# Variants of a nanobody against a Ligilactobacillus PIN domain protein

The target is a PIN domain-containing protein from Ligilactobacillus.

Target sequence: MAKVLVDTCVIVDILLNRQKFVDASYNAVSSLIRQGDTVYTTAKAMTDIFYIVHHSLHDNDKTKEVLLKLSKIYQILDTKKKDTLKAITSDVTDYEDAVMVETAISNEVDFILTRNIKDYRKAKIKIVSPADL

Starting nanobody, numbered sequentially along the chain: EVQLVESGGGLVQAGGSLRLSCAASGFDFSKPLMYWYRQAPGKQRVVVASISAGGSTIYSNSVKGRFTISRDNAKNTVYLQMNSLKPEDTAVYYCAREKNKLDLFSLHWGQGTQVTVSS

In silico complex, binder last:
């Protein structure tokens, strides 16, 4: 029974049916749920997902409906002030990735599921790709 | 009406092999995630393997390296090749279909097929 933070890219692969990635990303998230694991996103990531999906749909209300459905699948971790401050001095170069890592660590997440393994190579938490699950 | 019909179960000696089949009808078989689950006596139903429309596969740790899930879209059939069977693999095996990417808790189920592995 693992606690898994699912990176925005994986969620968006599924939502937008990104042909190159959707098969692995969808199977990975669904299989985690089927084996009794808990899947997470973050409050900050929900705003990123809105932006990306809205760019595709061009409809504010339909995009909100998608986010509501996501909230029934993924538990949403708070993005806290301490995460944003710890990220400033993180070894993870990209600030937004560092915030996600700090949120994951503070909530005792077991690993982050992401396609962007290289971006997280200095993260002090286990990183797993959908293809390697 | 969605139908999933499992076959190929039976009694086998430990170390043996079986091939399960799940014939599907009533939907576009080329699209959904497909699963094999199993339920041992007195236990909850648990996922064994999954296969995506594009052929991506995931296995539980207890069967990895021994079981192979595959699909044949021309025959609307998903298979489970089970090798090196152990007594703990004794269970009713169920085929299942994912319904919707935005509701990952809903599944269509088959009726199940019994696999018994004797020591």
């Amino acid at each position: 029974m693992a606690k898994v933070l699912v990176d925005t890219c994986v969620i968006v692969d599924i939502l937008l049916n990104r042909q190159k990635f959707v098969d692995a990303s969808y199977n990975a998230v669904s299989s985690l749920i089927r084996q009794g694991d808990t899947v997470y996103t973050t409050a900050k990531a929900m705003t990123d997902i809105f932006y990306i999906v809205h760019h595709s749909l061009h409809d504010n209300d339909k995009t909100k409906e998608v986010l509501l459905k996501l909230s029934k699948i993924y538990q949403i971790l708070d993005t806290k002030k301490k995460d944003t401050l710890k990220a400033i001095t993180s070894d993870v170069t990209d600030y937004e990735d560092a915030v996600m890592v700090e949120t994951a660590i503070s909530n005792e997440v077991d690993f982050i599921l992401t396609r962007n393994i290289k971006d997280y190579r200095k993260a002090k938490i286990k990183i797993v790709s959908p293809a390697d699950l | 009406e969605v139908q999933l019909v499992e076959s190929g179960g039976g009694l086998v000696q430990a170390g043996g092999s079986l091939r399960l089949s799940c014939a599907a009808s009533g939907f576009d078989f080329s699209k959904p995630l497909m699963y094999w689950y199993r339920q041992a006596p007195g236990k909850q139903r648990v996922v064994v393997a999954s296969i995506s429309a594009g052929g991506s596969t995931i296995y539980s740790n207890s069967v990895k390296g021994r079981f192979t899930i595959s699909r044949d879209n021309a025959k609307n059939t998903v298979y489970l090749q089970m090798n090196s069977l152990k007594p703990e693999d004794t269970a009713v095996y169920y085929c299942a279909r994912e319904k919707n990417k935005l509701d990952l808790f809903s599944l269509h189920w088959g009726q199940g097929t019994q696999v018994t592995v004797s020591s």

All structures and outcomes here are computed predictions, judged at the binding interface, and none is measured.

1. The first variant changes serine 52 to glycine in the nanobody's CDR2, where the serine rests against the target's Asp23. The result is a large predicted gain, and this variant becomes the parent, the design on which further changes are made. Gly52 only grazes the target's Asp23 and Asn27, but its neighbors Gly55 and Ser56 form new hydrogen bonds with Asp23. Removing the side chain probably lets the loop settle around the aspartate, whose carboxylate is a good partner for backbone NH groups.

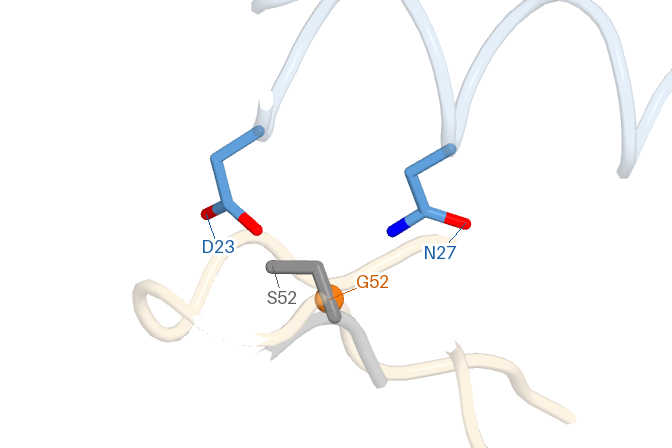
Serine 52 to glycine beside Asp23 and Asn27, with the old side chain in gray, the new residue in orange and the target's residues in blue. In every panel, a dashed line is a polar contact in that particular model; the text goes by what most predictions agree on, which may be fewer bonds.

2. Two changes come together: leucine 33 to isoleucine in CDR1 and phenylalanine 105 to glycine in CDR3. The leucine touches the target's Tyr26 and Asn27, and the phenylalanine touches the target's Ile33. A large predicted gain follows, and both changes are carried forward. The new isoleucine keeps the leucine's partners, while the backbone of Gly105 hydrogen-bonds to the target's Arg34. Glycine may help CDR3 approach that arginine, although this variant alone cannot separate the two changes.

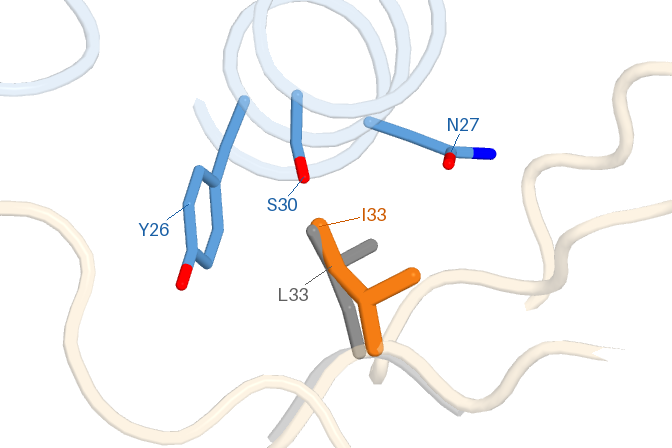
Leucine 33 to isoleucine, with the target's Tyr26, Asn27 and Ser30.

3. This variant combines proline 32 to serine in CDR1 with leucine 104 to tyrosine in CDR3. The proline has no steady target contact, while the leucine touches the target's Ile73 and bonds through its backbone to Arg34. The prediction is essentially unchanged, so the parent stays. Ser32 also finds no steady partner, but Tyr104 spreads across the target's Tyr26, Val29, Ser30, Ile33 and Ile73. The nanobody's Tyr35 and Glu98 each lose a hydrogen bond to Ser30, which may offset the broader packing.

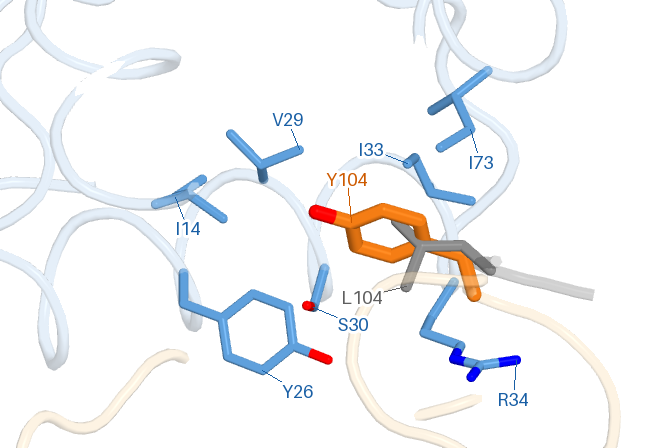
Leucine 104 to tyrosine among the target's Tyr26, Val29, Ser30, Ile33 and Ile73.

4. In CDR3, glutamate 98 to aspartate is paired with lysine 101 to proline. The glutamate hydrogen-bonds to the target's Ser30 and forms a salt bridge with Arg34. The lysine lies against the target's Ile14 and Tyr26 and hydrogen-bonds to both, as well as to Asn17. Together the changes bring a large predicted loss and are dropped. Asp98 retains both of the glutamate's interactions, whereas Pro101 keeps the packing but none of the hydrogen bonds. On this evidence alone, either those missing bonds or the shorter reach of aspartate could be responsible.

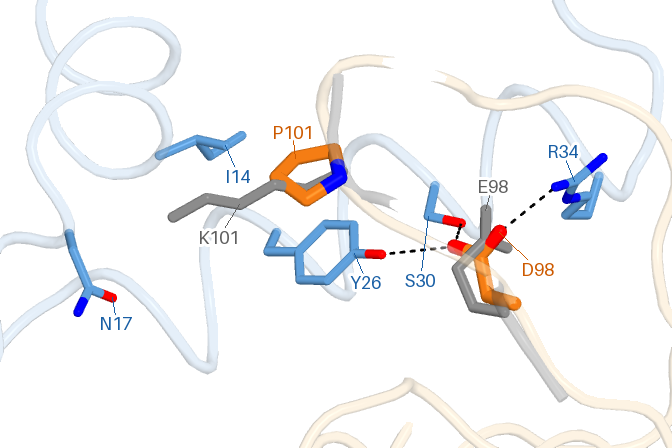
Glutamate 98 to aspartate and lysine 101 to proline, with the target's Ile14, Asn17, Tyr26, Ser30 and Arg34.

5. The next changes, also in CDR3, are asparagine 100 to aspartate and leucine 104 to phenylalanine. The asparagine only brushes the target's Tyr26, and the leucine contacts the target's Ile73 and Arg34. This pair gives a predicted gain and passes into the new parent. Asp100 remains at the margin, while Phe104 lies against the target's Tyr26, Ser30, Ile33, Arg34 and Ile73. An aromatic ring plausibly covers this largely nonpolar patch more fully, but the aspartate may also contribute through its charge or the shape of the loop.

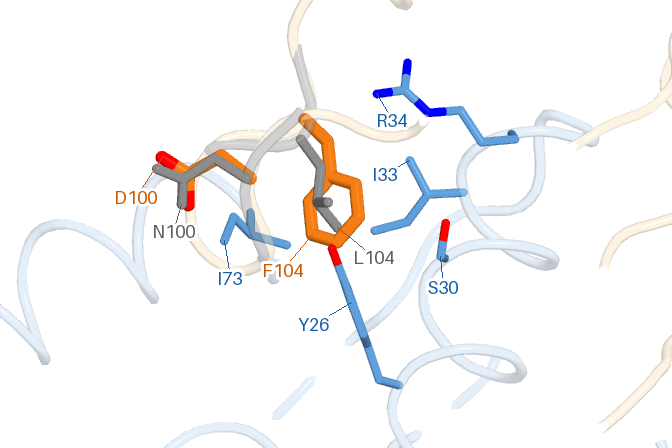
Asparagine 100 to aspartate and leucine 104 to phenylalanine, with the target's Tyr26, Ser30, Ile33, Arg34 and Ile73.

6. Changing isoleucine 33 to leucine restores the starting residue at a CDR1 position that touches the target's Tyr26 and Asn27. Neither gain nor loss is predicted, and the parent keeps isoleucine. Leucine meets the same two residues, with a few contacts exchanged elsewhere. The isomers appear interchangeable here, which suggests that the gain in variant 2 comes mainly from Gly105.

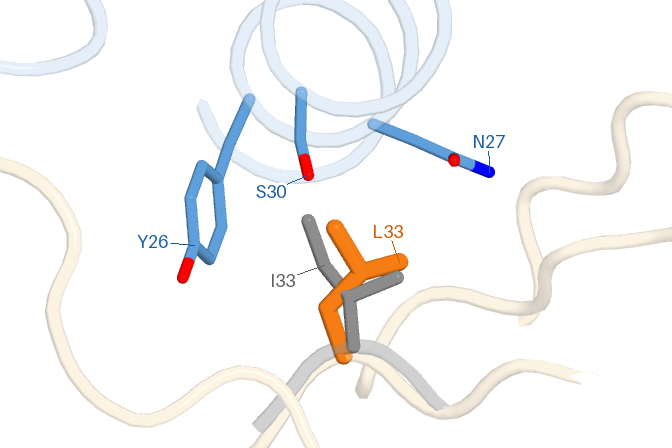
Isoleucine 33 to leucine beside the target's Tyr26, Asn27 and Ser30.

7. Isoleucine 33 to leucine now accompanies phenylalanine 104 to tyrosine. The isoleucine sits on the target's Tyr26 and Asn27, and the phenylalanine covers the patch around the target's Ile33 and Ile73. The variant is predicted to be about level with the parent, which is retained. Leu33 keeps the same partners, and Tyr104 covers much the same patch, meeting the target's Arg34 through a backbone hydrogen bond. Since the leucine is neutral alone, the added hydroxyl seems to be tolerated without benefit.

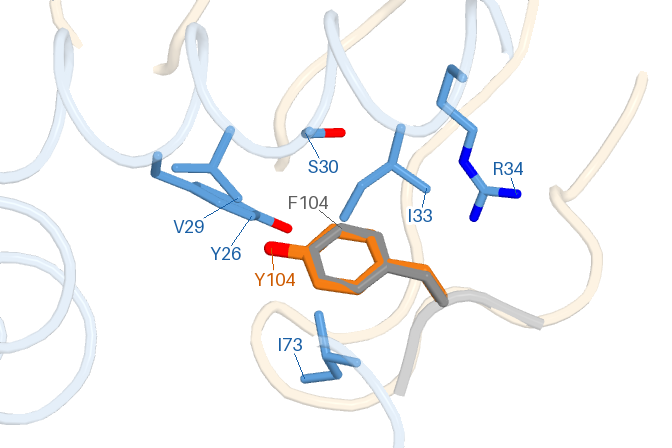
Phenylalanine 104 to tyrosine, with the target's Tyr26, Ser30, Ile33, Arg34 and Ile73.

8. In CDR2, glycine 55 to asparagine comes with isoleucine 58 to arginine. The glycine's backbone bonds to the target's Asp23, and the isoleucine nestles against the target's Asn27, Ala28, Ser31 and Leu133. The predicted loss is large, and neither change is kept. Asn55 preserves the backbone bond. Arg58 hydrogen-bonds to the target's Gln35 and the backbone of Leu133 but leaves Asn27 and Ala28. These polar bonds may be a poor exchange for compact nonpolar packing, or asparagine may strain a turn suited to glycine.

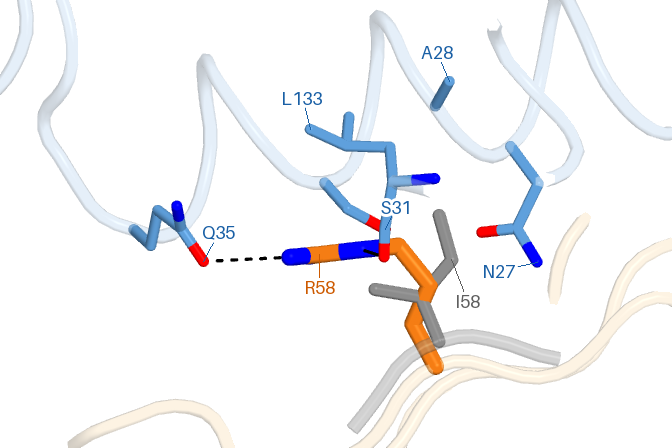
Isoleucine 58 to arginine, with the target's Asn27, Ala28, Ser31, Gln35 and Leu133.

9. Glutamate 98 to aspartate and lysine 101 to proline are made again, now in the parent carrying Asp100 and Phe104. Here the glutamate pairs with the target's Arg34, and the lysine touches and hydrogen-bonds to the target's Ile14 and Tyr26. Once more a large loss is predicted, and the parent stands. Asp98 holds the salt bridge and adds a bond to the target's Ser30, while Pro101 keeps only the packing. The penalty therefore persists in both backgrounds, even with the salt bridge present.

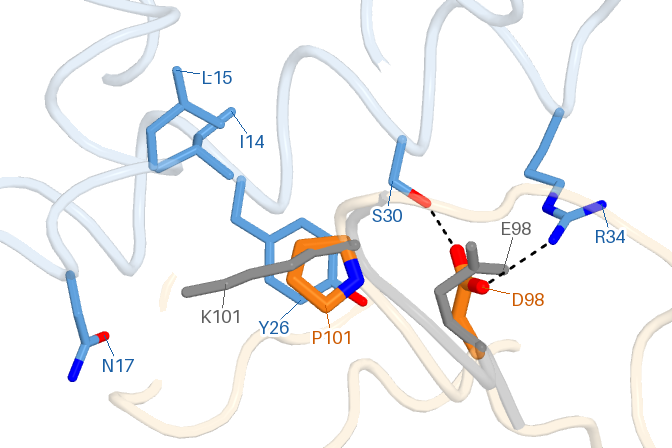
Glutamate 98 to aspartate and lysine 101 to proline near the target's Ile14, Tyr26, Ser30 and Arg34.

10. This variant changes tyrosine 35 to arginine in CDR1. The tyrosine lies against the target's Ser31 and Arg34 and hydrogen-bonds to the Ser30 side chain and the backbone of both serines. It is replaced at a large predicted loss, so the parent keeps it. The variant cannot be placed reliably on the target, leaving its contacts unknown. Arginine probably fails to reproduce the fit of the ring and hydroxyl, and it would bring a positive charge close to Arg34.

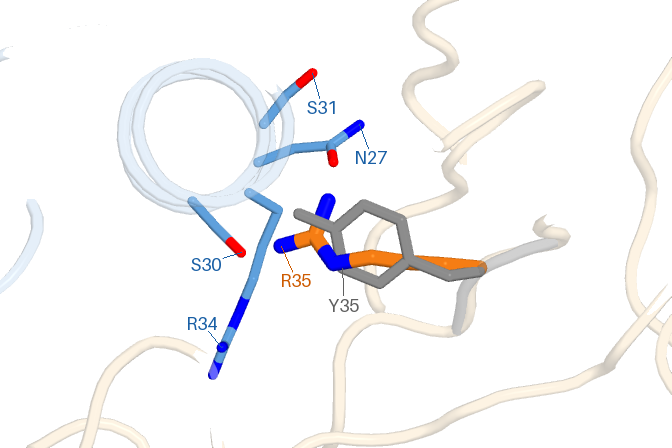
Tyrosine 35 to arginine, laid onto the parent's pose beside the target's Asn27, Ser30, Ser31 and Arg34.

11. Aspartate 100 to tyrosine alters a CDR3 residue that makes only glancing contact with the target's Tyr26. The outcome is a large predicted loss, and the aspartate stays. Tyr100 has the same marginal contact, so direct interactions do not explain the result. Elsewhere, the nanobody's Tyr35 loses its bonds to the target backbone at Ser30 and Ser31, and Lys101 loses its bond at Ile14. Position 100 may thus influence how CDR3 folds or how the whole nanobody sits.

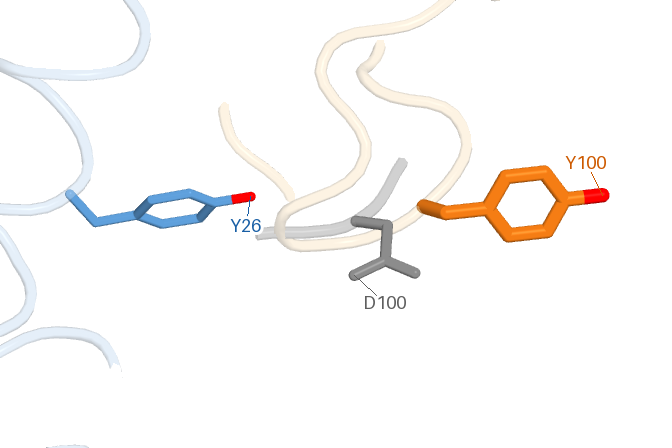
Aspartate 100 to tyrosine near the target's Tyr26.

12. Glutamate 98 to glutamine and glycine 105 to valine alter two CDR3 partners of the target's Arg34, which make a salt bridge and a backbone hydrogen bond respectively. The variant shows a large predicted loss and is set aside. Gln98 touches the target's Tyr26 and hydrogen-bonds to Ser30 and Arg34, but lacks the charge for a salt bridge. Val105 keeps the backbone bond, while the nanobody's Tyr35 loses its bonds to the target backbone. The missing charge, the added bulk at 105, or both could account for the loss.

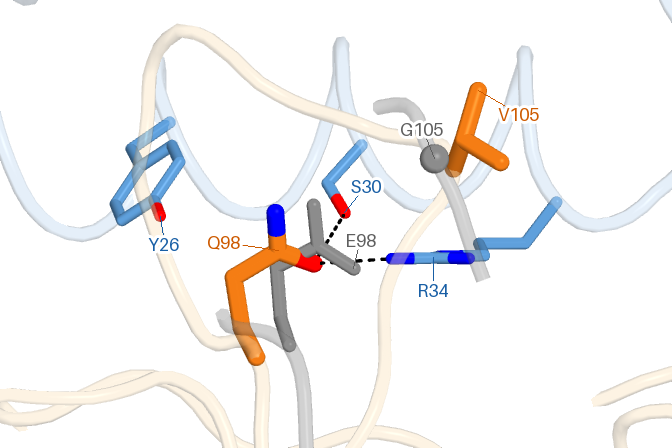
Glutamate 98 to glutamine and glycine 105 to valine, with the target's Tyr26, Ser30 and Arg34.

13. Isoleucine 58 to phenylalanine in CDR2 is combined with phenylalanine 104 to leucine in CDR3. The isoleucine contacts the target's Asn27, Ala28, Ser31 and Leu133, and the ring at 104 spans the target's Tyr26, Ser30, Ile33, Arg34 and Ile73. A predicted loss results, leaving the parent in place. Phe58 reaches the target's Gln35 but gives up Asn27 and Ala28, and Leu104 touches only Ile73. The nanobody's Tyr35 again loses its bonds to the target backbone. A poorer fit at either changed position is a plausible cause.

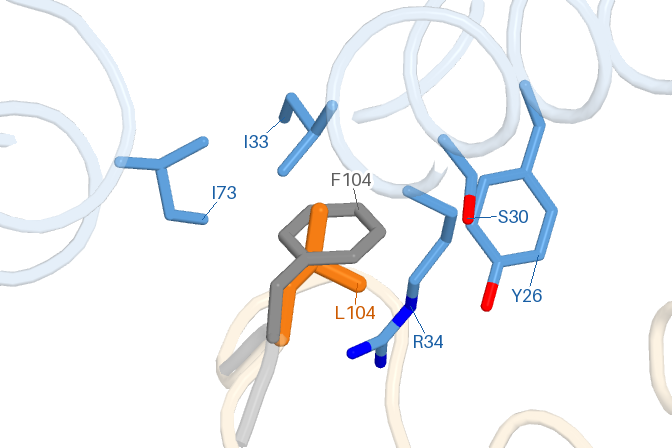
Phenylalanine 104 to leucine, with the target's Tyr26, Ser30, Ile33, Arg34 and Ile73.

14. CDR2 receives glycine 52 to glutamine and isoleucine 58 to serine. The glycine skims the target's Asp23 and Asn27, and the isoleucine covers the target surface around Ala28 and Leu133. The prediction is a large loss, and both changes are discarded. No dependable arrangement of the complex emerges. Glutamine may crowd the loop away from Asp23, consistent with variant 1, while serine is probably too small and polar to replace isoleucine.

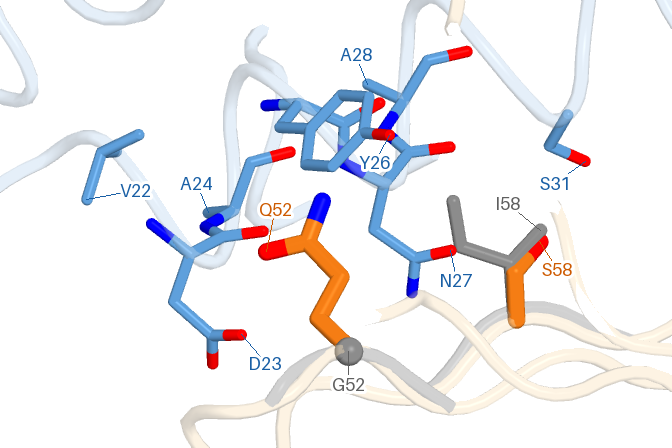
Glycine 52 to glutamine and isoleucine 58 to serine, laid onto the parent's pose near the target's Asp23, Asn27, Ala28 and Ser31.

15. Isoleucine 33 to leucine is paired with lysine 101 to proline. The isoleucine touches the target's Tyr26 and Asn27, and the lysine both rests on and bonds to the target's Ile14 and Tyr26. Little difference is predicted, and the parent is kept. Leu33 preserves its contacts, Pro101 touches only Tyr26, and the nanobody's Leu102 gains contact with the target's Leu15. Because proline is tolerated here, the losses in variants 4 and 9 probably arise from Asp98, alone or in combination with the proline.

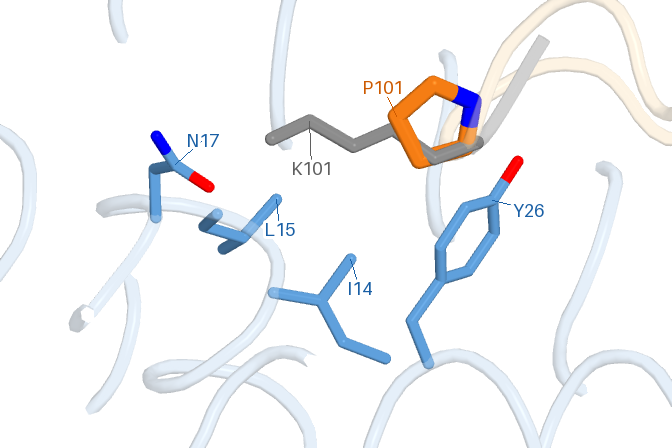
Lysine 101 to proline, with the target's Ile14, Leu15, Asn17 and Tyr26.

The best design overall is variant 5, with a confidently modelled interface and a large predicted gain over the start. It carries leucine 33 to isoleucine, serine 52 to glycine, asparagine 100 to aspartate, leucine 104 to phenylalanine and phenylalanine 105 to glycine.

Final sequence: EVQLVESGGGLVQAGGSLRLSCAASGFDFSKPIMYWYRQAPGKQRVVVASIGAGGSTIYSNSVKGRFTISRDNAKNTVYLQMNSLKPEDTAVYYCAREKDKLDFGSLHWGQGTQVTVSS

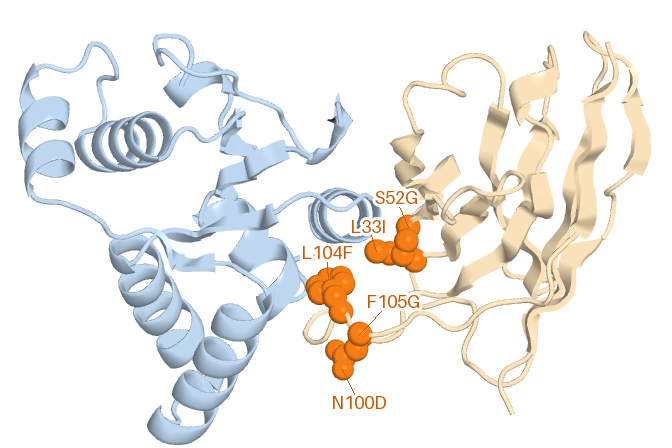
The final complex, with the target in pale blue, the nanobody in pale orange and the side chains that differ from the start as orange spheres.

The predictions favor a nanobody that engages the target's helical face from Asp23 to Gln35 with all three loops. In CDR2, they favor glycine at 52, apparently so that the neighboring backbone can bond to the target's Asp23, and compact, nonpolar isoleucine at 58. In CDR1, they favor Tyr35 against the target's Ser30 and Ser31, with either isoleucine or leucine at 33. In CDR3, the preferred set is a long acidic side chain at 98 and glycine at 105, both meeting the target's Arg34, together with aspartate at 100 and phenylalanine or tyrosine at 104. Position 101 accepts lysine or proline.

The clearest changes to avoid are arginine at 35 and tyrosine at 100, each a large predicted loss by itself. Shortening or neutralizing Glu98, replacing Ile58, and adding bulk at 52, 55 or 105 also appear unfavorable, although that evidence comes mostly from paired changes.